The target was a DUF2442 domain-containing protein from Pseudomonadota. The site in question spanned several short helices, the loops between them and a neighbouring stretch of strand.

Target sequence: MIKLKSTESKDGYRLLLHFSDNTCGTYDFTPFIEAATEMTTPLSDPPFFSRYFIELGALAWPNGFDLSAESLHRRLQESGGLRNNAEAA

The starting binder, an antibody Fv: VH: QVQLVQSGAEVKKPGASVKVSCKASGYNFLSSYIHWVRQAPGQGLEWMGRILIGLDKAKYAPRLQDRVTMTRDTSTSTVYMELSSLRSEDTAVYYCARFFIEKGISFSVWGQGTTVTVSS VL: DVVMTQSPLSLPVTLGQPASISCKSSQSIVNEDGLNTLNWFQQRPGQSPRRLIYKISKRDSGVPDRFSGSGSGTDFTLKISRVEAEDVGVYYCMQQGPDSSTFGQGTRLEIK

This is the structural model for those sequences.
């Protein structure tokens, strides 16, 4: 089961994600925000976006929006953005 | 208290444009979005589009996208919907609306509606 | 372009009896990440619309528990377990997606 180990803020709505299988990738959350749902719209506020945290290995925000590490890992893999941590160093 | 207050009724001729305002209060305007929905007399609801305030990005119903523009003014917390090349079938009540979930509470908030009449 | 089809369009109901409204979409509504969903609205005579149900089955705050939503894929249902006089009005389903949203034609609920 893939879990999120750590996250780092990048510019805009991008976060560098480190996974339990020693892979990583930078994910751009702009498409979630542009979908303009009740749960994703608050992320458009940069101070609120920066309040992300890891809960039980998932990425979460204080309003209850969350994304599983497996979903994020799969999306990065499908886009070609998933790398091994040793290779990214 | 969350409110959406719309501009007053308008009478227009075919071929003109109309710009309806929707002033928001009682919440964080920049972290929100606004839908525009219209209703012709005796008819159902028609979604026109929505604007994501923080990114100043709008999406429009395909049938209207060549004629509708949604903008916002963050200094006055106001959203605008402009419909050009008006036709008689554009006669309707126009609503702005926000849907949201906050602190375990969820609501829809609707403006009072703006009647636009297009007549020759 | 997603088309939402409601049935029935007119629904006379006896007070205290259940009511059921169907909504069918022309495309499957996949609600995995909350990017596409199905809402229900009520419009009482002479009033602005009001949301009742969001995300297929979740009631908005203050909506009585006699209202319930269900469904998946292309088939969705709004149920009122016991109709009250205040429930008179028109009910709309709405699919909400990242690029566009679409209302059904509406179902007029009346007390017979």
């Amino acid at each position: 089961m893939i879990k999120l180990k750590s996250t780092e803020s990048k510019d805009g709505y991008r976060l560098l994600l480190h996974f339990s299988d020693n892979t990583c990738g930078t994910y751009d959350f702009t498409p979630f925000i542009e979908a303009a749902t009740e749960m994703t719209t608050p992320l458009s506020d940069p101070p609120f976006f920066s309040r992300y945290f890891i809960e039980l290995g998932a990425l979460a925000w204080p309003n209850g929006f969350d994304l599983s590490a497996e979903s994020l890992h799969r999306r990065l893999q499908e886009s070609g953005g998933l790398r091994n941590n040793a290779e990214a160093a | 208290q969350v409110q959406l207050v719309q501009s007053g009724a308008e009478v227009k001729k075919p071929g003109a444009s109309v710009k309806v305002s929707c002033k928001a209060s009682g919440y964080n305007f920049l972290s929100s979005y606004i839908h525009w929905v219209r209703q012709a007399p005796g008819q159902g609801l028609e979604w026109m589009g929505r604007i994501l305030i923080g990114l100043d990005k709008a999406k429009y119903a395909p049938r209207l996208q060549d004629r509708v523009t949604m903008t916002r003014d963050t200094s006055t917390s106001t959203v605008y919907m402009e419909l050009s090349s008006l036709r008689s079938e554009d006669t309707a009540v126009y609503y702005c609306a926000r849907f949201f979930i906050e602190k375990g509470i969820s609501f829809s908030v609707w403006g009072q509606g703006t009647t636009v009449t297009v007549s020759s | 372009d997603v088309v939402m089809t409601q049935s029935p369009l007119s629904l006379p109901v006896t007070l205290g009896q259940p009511a059921s409204i169907s909504c069918k979409s022309s495309q499957s509504i996949v609600n995995e990440d909350g990017l596409n969903t199905l809402n229900w609205f009520q419009q009482r005579p002479g009033q602005s619309p009001r949301r009742l149900i969001y995300k297929i089955s979740k009631r908005d705050s203050g909506v009585p528990d006699r209202f319930s939503g269900s469904g998946s894929g292309t088939d969705f249902t709004l149920k009122i377990s016991r109709v009250e006089a205040e429930d008179v009005g028109v009910y709309y389903c709405m699919q909400q997606g990242p690029d566009s949203s679409t209302f059904g034609q509406g179902t007029r609920l009346e007390i017979k």

All structures and effects described here came from computation, with nothing measured in the lab. Each mutant was built on, and compared with, the best design so far, called the reference. H: and L: mark the binder's heavy and light chains, and residues without a prefix belong to the target. Numbering runs sequentially along each chain rather than following an antibody scheme.

## Mutant 1: L:D33R

The L:D33R mutant was predicted to perform worse against the target than the starting design. The substitution reversed a charge in CDR-L1, but neither antibody could be placed reliably on the target, so no contact explained the loss.

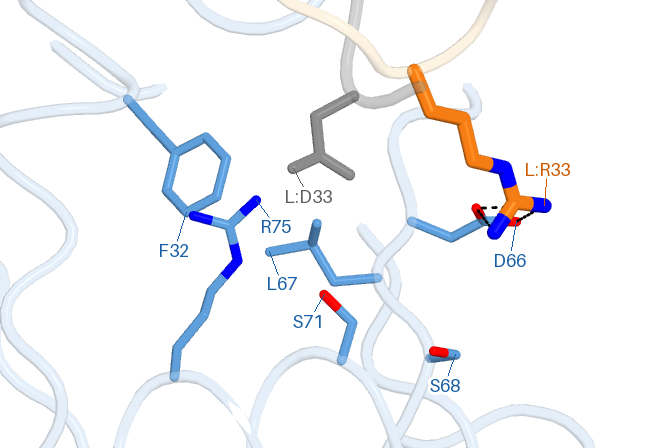
L:D33R beside F32, L67, S71 and R75, with the old side chain in gray, the new one in orange and target residues in blue. In every panel, a dashed line is a polar contact in that particular model; a bond that most other predictions lack is treated as absent in the text.

## Mutant 2: H:S32L

H:S32L diminished the predicted affinity. A small polar side chain in CDR-H1 became larger and hydrophobic, and the binding geometry stayed uncertain.

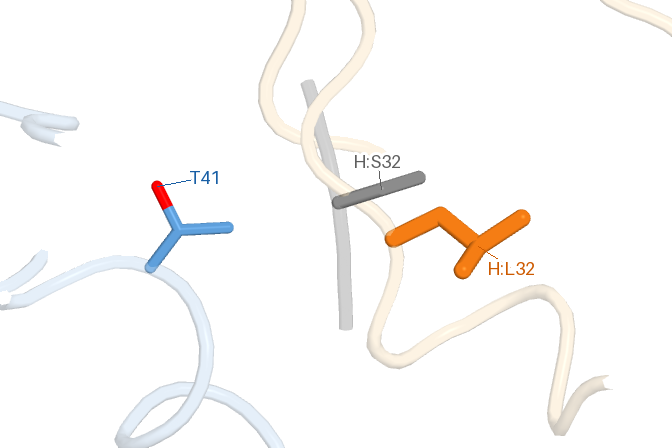
H:S32L shown with T41.

## Mutant 3: H:L55Y

When H:L55Y was introduced, the modelled complex was weaker. This put an aromatic ring in CDR-H2, again without a trustworthy structure to interpret.

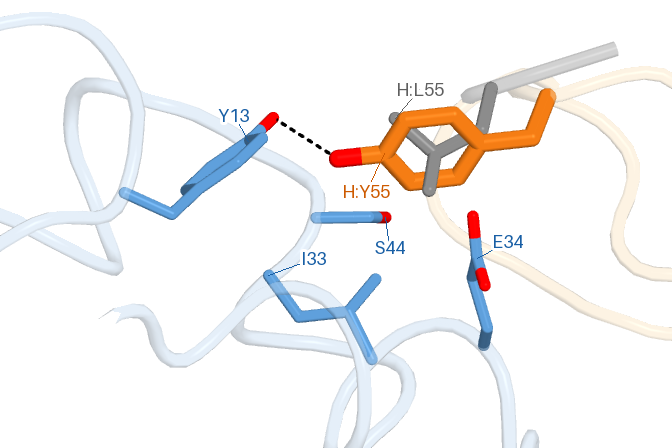
H:L55Y shown with Y13, I33, E34 and S44.

## Mutant 4: H:S31D

With H:S31D, the computed affinity fell. Adding a negative charge to CDR-H1 left the binding mode unresolved, and the starting design remained the reference.

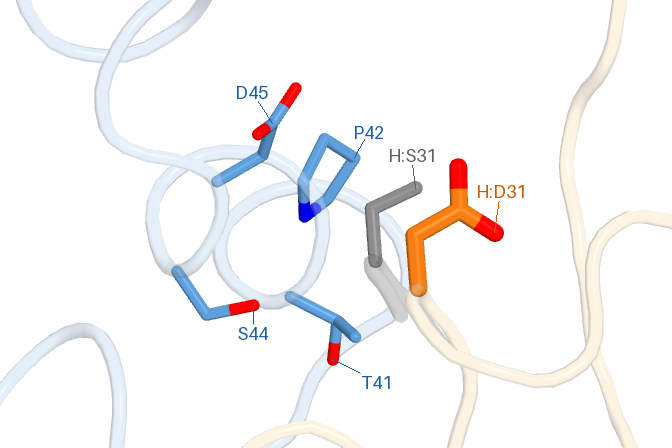
H:S31D shown with T41, P42, S44 and D45.

## Mutant 5: H:G54R

Introducing H:G54R was predicted to improve binding, and this mutant became the reference. The antibody now took up a well-defined position. Where glycine had offered no side chain, the CDR-H2 arginine formed a salt bridge with D45, hydrogen-bonded to the S44 backbone and lay against S44, D45 and P46. Its reach and positive charge probably gave the loop an anchor.

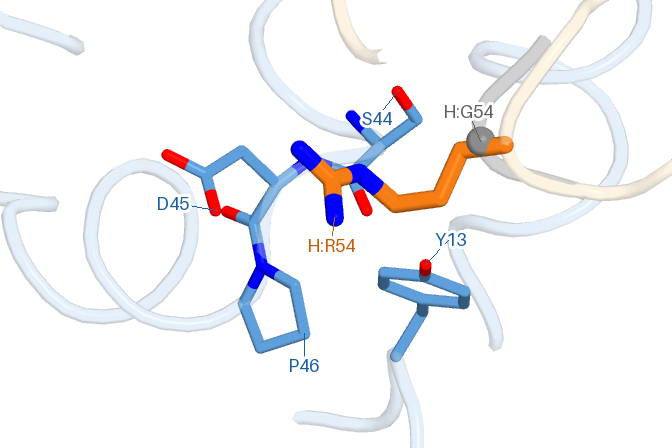
H:G54R shown with Y13, S44, D45 and P46.

## Mutant 6: H:S31D, H:L52N, L:L35R

The mutant combining H:S31D, H:L52N and L:L35R was predicted to perform far worse than the reference, and it lost its defined placement. H:S31 had only grazed T41 and D45, but H:L52 had rested against I33, A36 and T41, and L:L35 against F32 and A35. Making both leucines polar plausibly spoiled that largely hydrophobic packing, though no single substitution could be blamed.

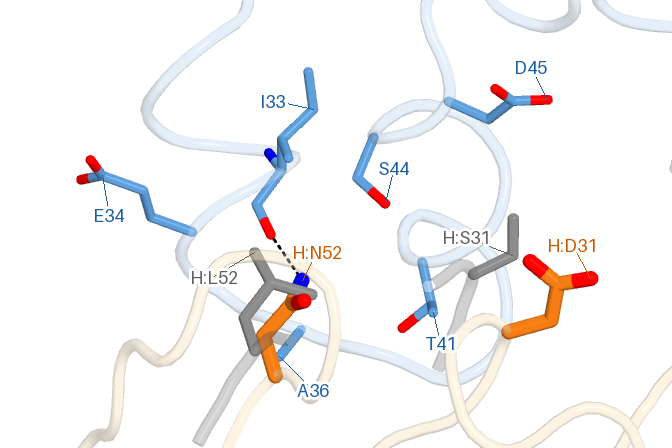
H:L52N and H:S31D shown with I33, A36, T41 and D45.

## Mutant 7: H:Y33F, H:I101H, L:Q96I

Together, H:Y33F, H:I101H and L:Q96I lowered the predicted affinity. H:F33 kept the tyrosine's packing against A36, T37 and T41 but, lacking the hydroxyl, lost its hydrogen bond to E38. H:H101 leaned on E38 as isoleucine had, while L:I96 gave up glutamine's faint contact with A36, T37 and E38. Fewer polar partners for this target loop may have been the cost.

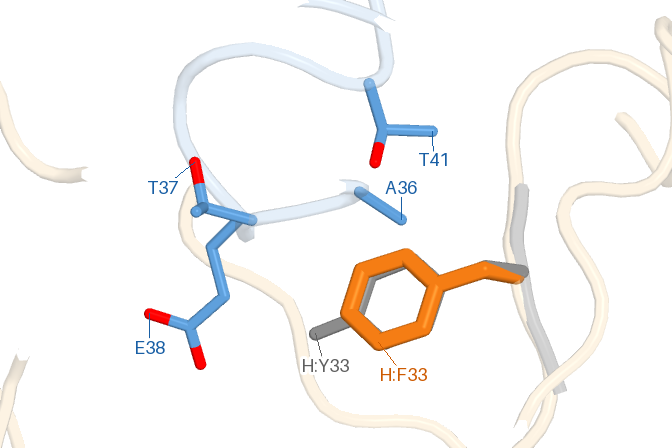
H:Y33F shown with A36, T37, E38 and T41.

## Mutant 8: H:Y33A, H:I105V, L:D33E

When H:Y33A, H:I105V and L:D33E were introduced, the modelled complex was tighter, and all three were carried forward. The longer L:E33 kept aspartate's contact with F32 and salt bridge to R75, while also reaching L67 and hydrogen-bonding to S71. H:A33 lost the bond to E38 and only brushed A36 and T41. Heavy position 105 made no lasting contact either way. Extra reach in CDR-L1 or less bulk in CDR-H1 could have helped, but this mutant did not separate them.

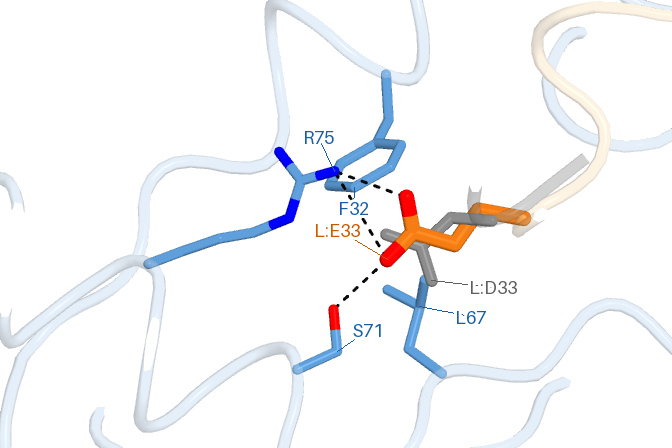
L:D33E shown with F32, L67, S71 and R75.

## Mutant 9: H:L52F, H:F99L, L:L35E

With H:L52F, H:F99L and L:L35E, the computed affinity fell sharply, and no reliable complex emerged. In the reference, H:L52 had touched I33 and T41, H:F99 had lain against E38, and L:L35 against F32. Reshaping two contacts while putting a charge beside F32 may have been more than the interface could absorb.

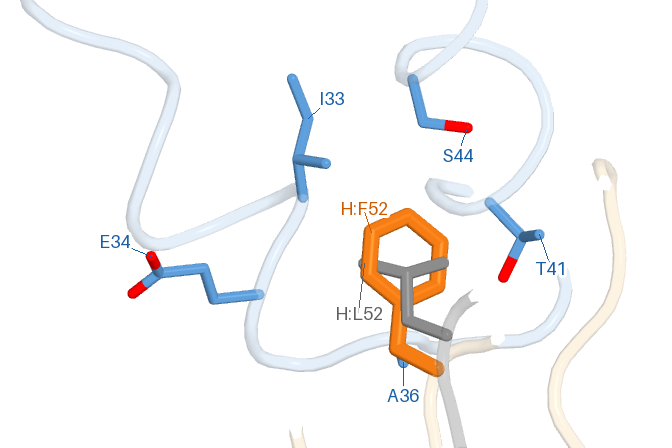
H:L52F shown with I33, A36, T41 and S44.

## Mutant 10: H:A33F

H:A33F alone was predicted to weaken binding. The ring pressed against A36, T37, E38 and T41, where alanine had hardly reached the target, so more contact did not mean a better design. One reading is that a hydrophobic ring crowded this loop while offering E38 no hydrogen bond.

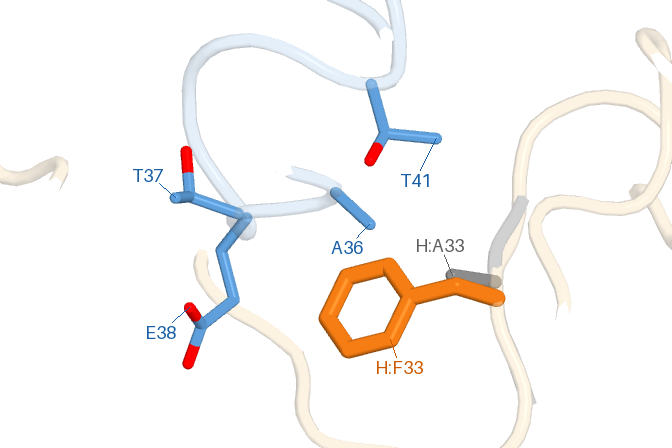
H:A33F shown with A36, T37, E38 and T41.

## Mutant 11: H:A33L, H:L52R, H:F100N

The mutant carrying H:A33L, H:L52R and H:F100N was predicted to perform far worse than the reference, and its placement became uncertain. H:A33 and H:F100 had made only glancing contacts, whereas H:L52 had sat against I33 and T41. A charged arginine probably suited that spot poorly, although the other substitutions may have contributed.

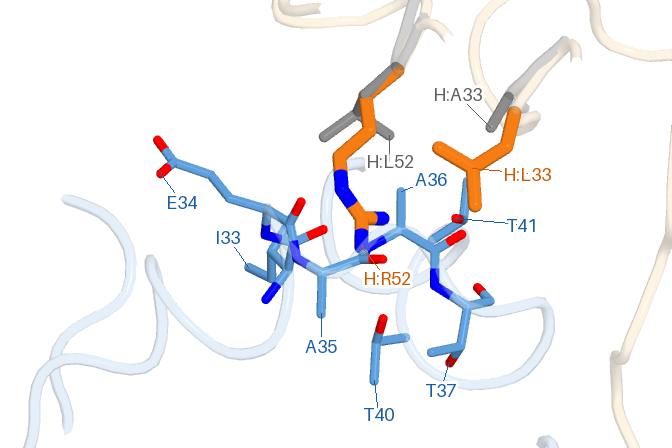
H:L52R and H:A33L laid onto the earlier design's pose, with I33, A36, T37 and T41.

## Mutant 12: H:R54L, H:F99H, H:K103F

H:R54L, H:F99H and H:K103F left the predicted affinity diminished. H:L54 still touched S44 and D45 but lost arginine's salt bridge, hydrogen bond and contact with P46. H:H99 only skimmed E38, where phenylalanine had packed, and heavy position 103 had no stable contact before or after. The result fitted an anchoring role for H:R54 without isolating it.

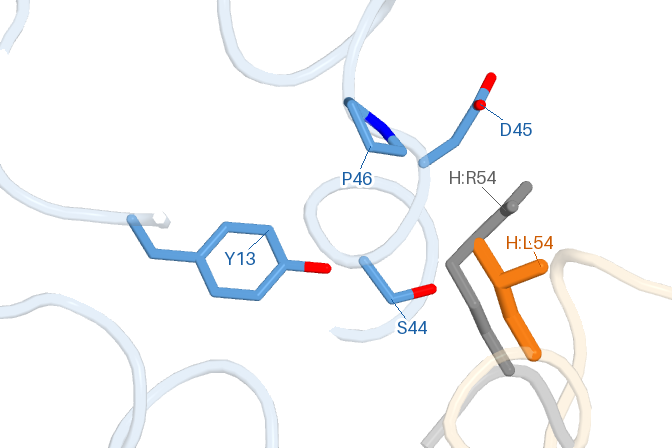
H:R54L shown with Y13, S44, D45 and P46.

## Mutant 13: L:G34A

When L:G34A was introduced, the modelled complex was about as tight as before, and the substitution was not kept. Glycine had just grazed T37, while alanine hydrogen-bonded to it through its own backbone and nestled against M39 and F65. The contacts did not explain why this brought no gain.

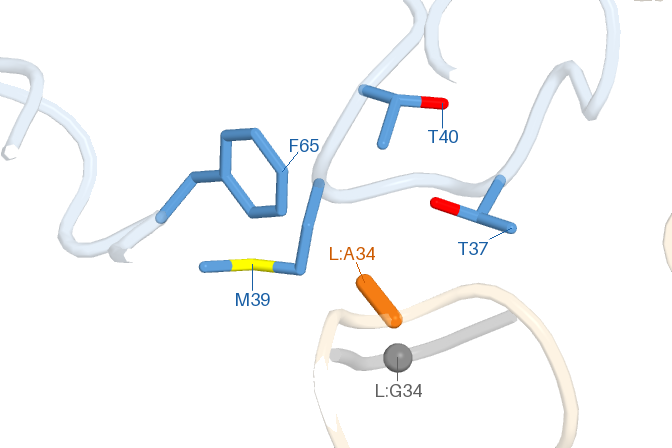
L:G34A shown with T37, M39, T40 and F65.

## Mutant 14: L:Q96E

With L:Q96E, the computed affinity rose, giving a new reference. The CDR-L3 glutamine had scarcely met T37 and E38, but glutamate settled against T37 and hydrogen-bonded to the E38 backbone. A carboxylate is a good acceptor for a backbone NH, which may have outweighed the nearness of another acid.

Other contacts shifted too. H:R50 traded a hydrogen bond to the E34 backbone for bonds to the backbones of A35 and A36, and H:L52 reached S44. H:R54 stopped packing against D45, as did L:P98 against A35.

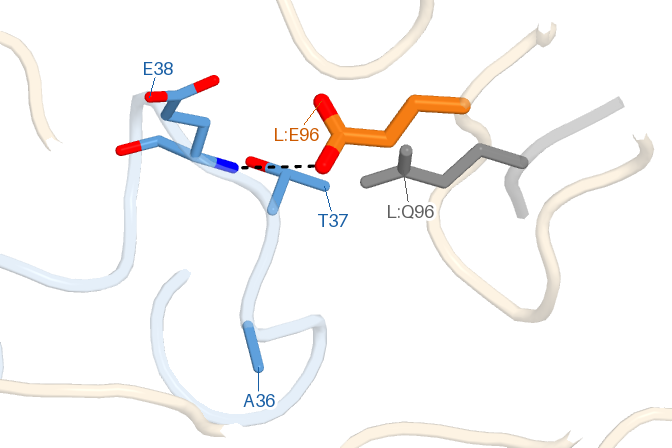
L:Q96E shown with A36, T37 and E38.

## Mutant 15: L:E33D

The reversion L:E33D was predicted to leave binding about the same, so glutamate stayed. Aspartate kept the hydrogen bond to S71 and salt bridge to R75, but lost a salt bridge to R74 and packing against F32, L67 and R75. The retained polar contacts were apparently enough, which cautioned against crediting mutant 8's gain to glutamate alone.

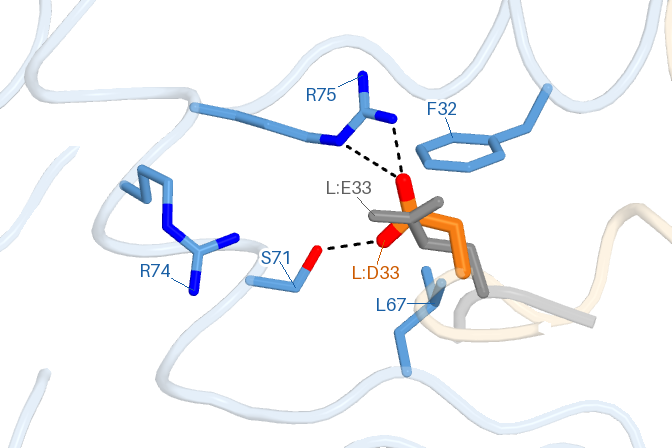
L:E33D shown with F32, L67, S71, R74 and R75.

## Mutant 16: H:I101S

The H:I101S mutant was predicted to perform better than the reference and replaced it. Isoleucine in CDR-H3 had simply rested against E38, whereas serine hydrogen-bonded to it through both backbone and side chain. A small donor likely suited the carboxylate better than a hydrocarbon did. Elsewhere, L:E32 gained a hydrogen bond to S71.

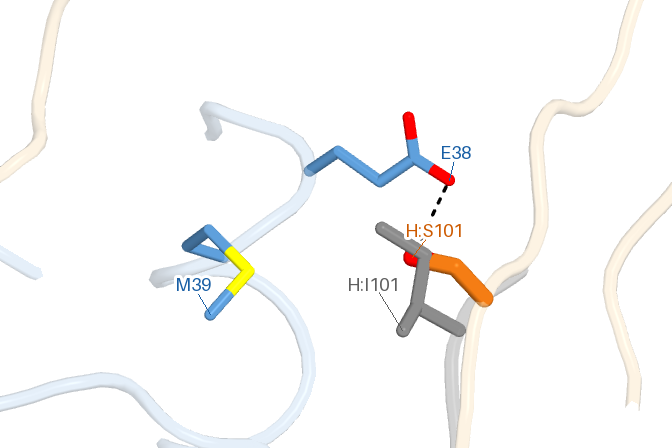
H:I101S shown with E38 and M39.

## The final design

Mutant 16 was the best overall, with a confidently modelled interface and far better predicted binding than the start. It carried H:Y33A, H:G54R, H:I101S, H:I105V, L:D33E and L:Q96E.

Final sequence: VH: QVQLVQSGAEVKKPGASVKVSCKASGYNFLSSAIHWVRQAPGQGLEWMGRILIRLDKAKYAPRLQDRVTMTRDTSTSTVYMELSSLRSEDTAVYYCARFFSEKGVSFSVWGQGTTVTVSS VL: DVVMTQSPLSLPVTLGQPASISCKSSQSIVNEEGLNTLNWFQQRPGQSPRRLIYKISKRDSGVPDRFSGSGSGTDFTLKISRVEAEDVGVYYCMQEGPDSSTFGQGTRLEIK

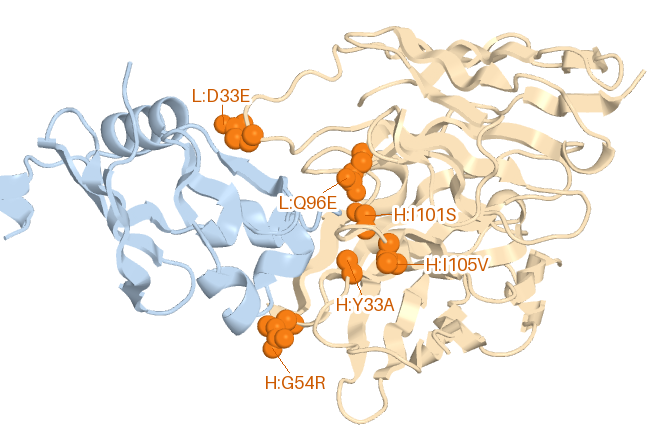
The whole final complex, with the target in pale blue, the binder in pale orange and side chains that differ from the start as orange spheres.

## What this target wants

The predictions favored polar partners in three places. One was arginine at H:54, pairing with D45 and the S44 backbone. Another was a set of hydrogen bonds around E38, from serine at H:101, the H:F100 backbone and glutamate at L:96, supported by a salt bridge from L:R51. The third was an acid of either length at L:33, facing S71 and R75, with L:E32 pairing with R74.

Between these, the models favored keeping leucine at H:52, against I33, A36 and T41, and at L:35, against F32 and F65. Every mutant that replaced one or both did far worse, though always alongside other substitutions. The predictions also preferred alanine to phenylalanine at H:33, and argued against adding hydrophobic bulk beside E38 merely to gain contact.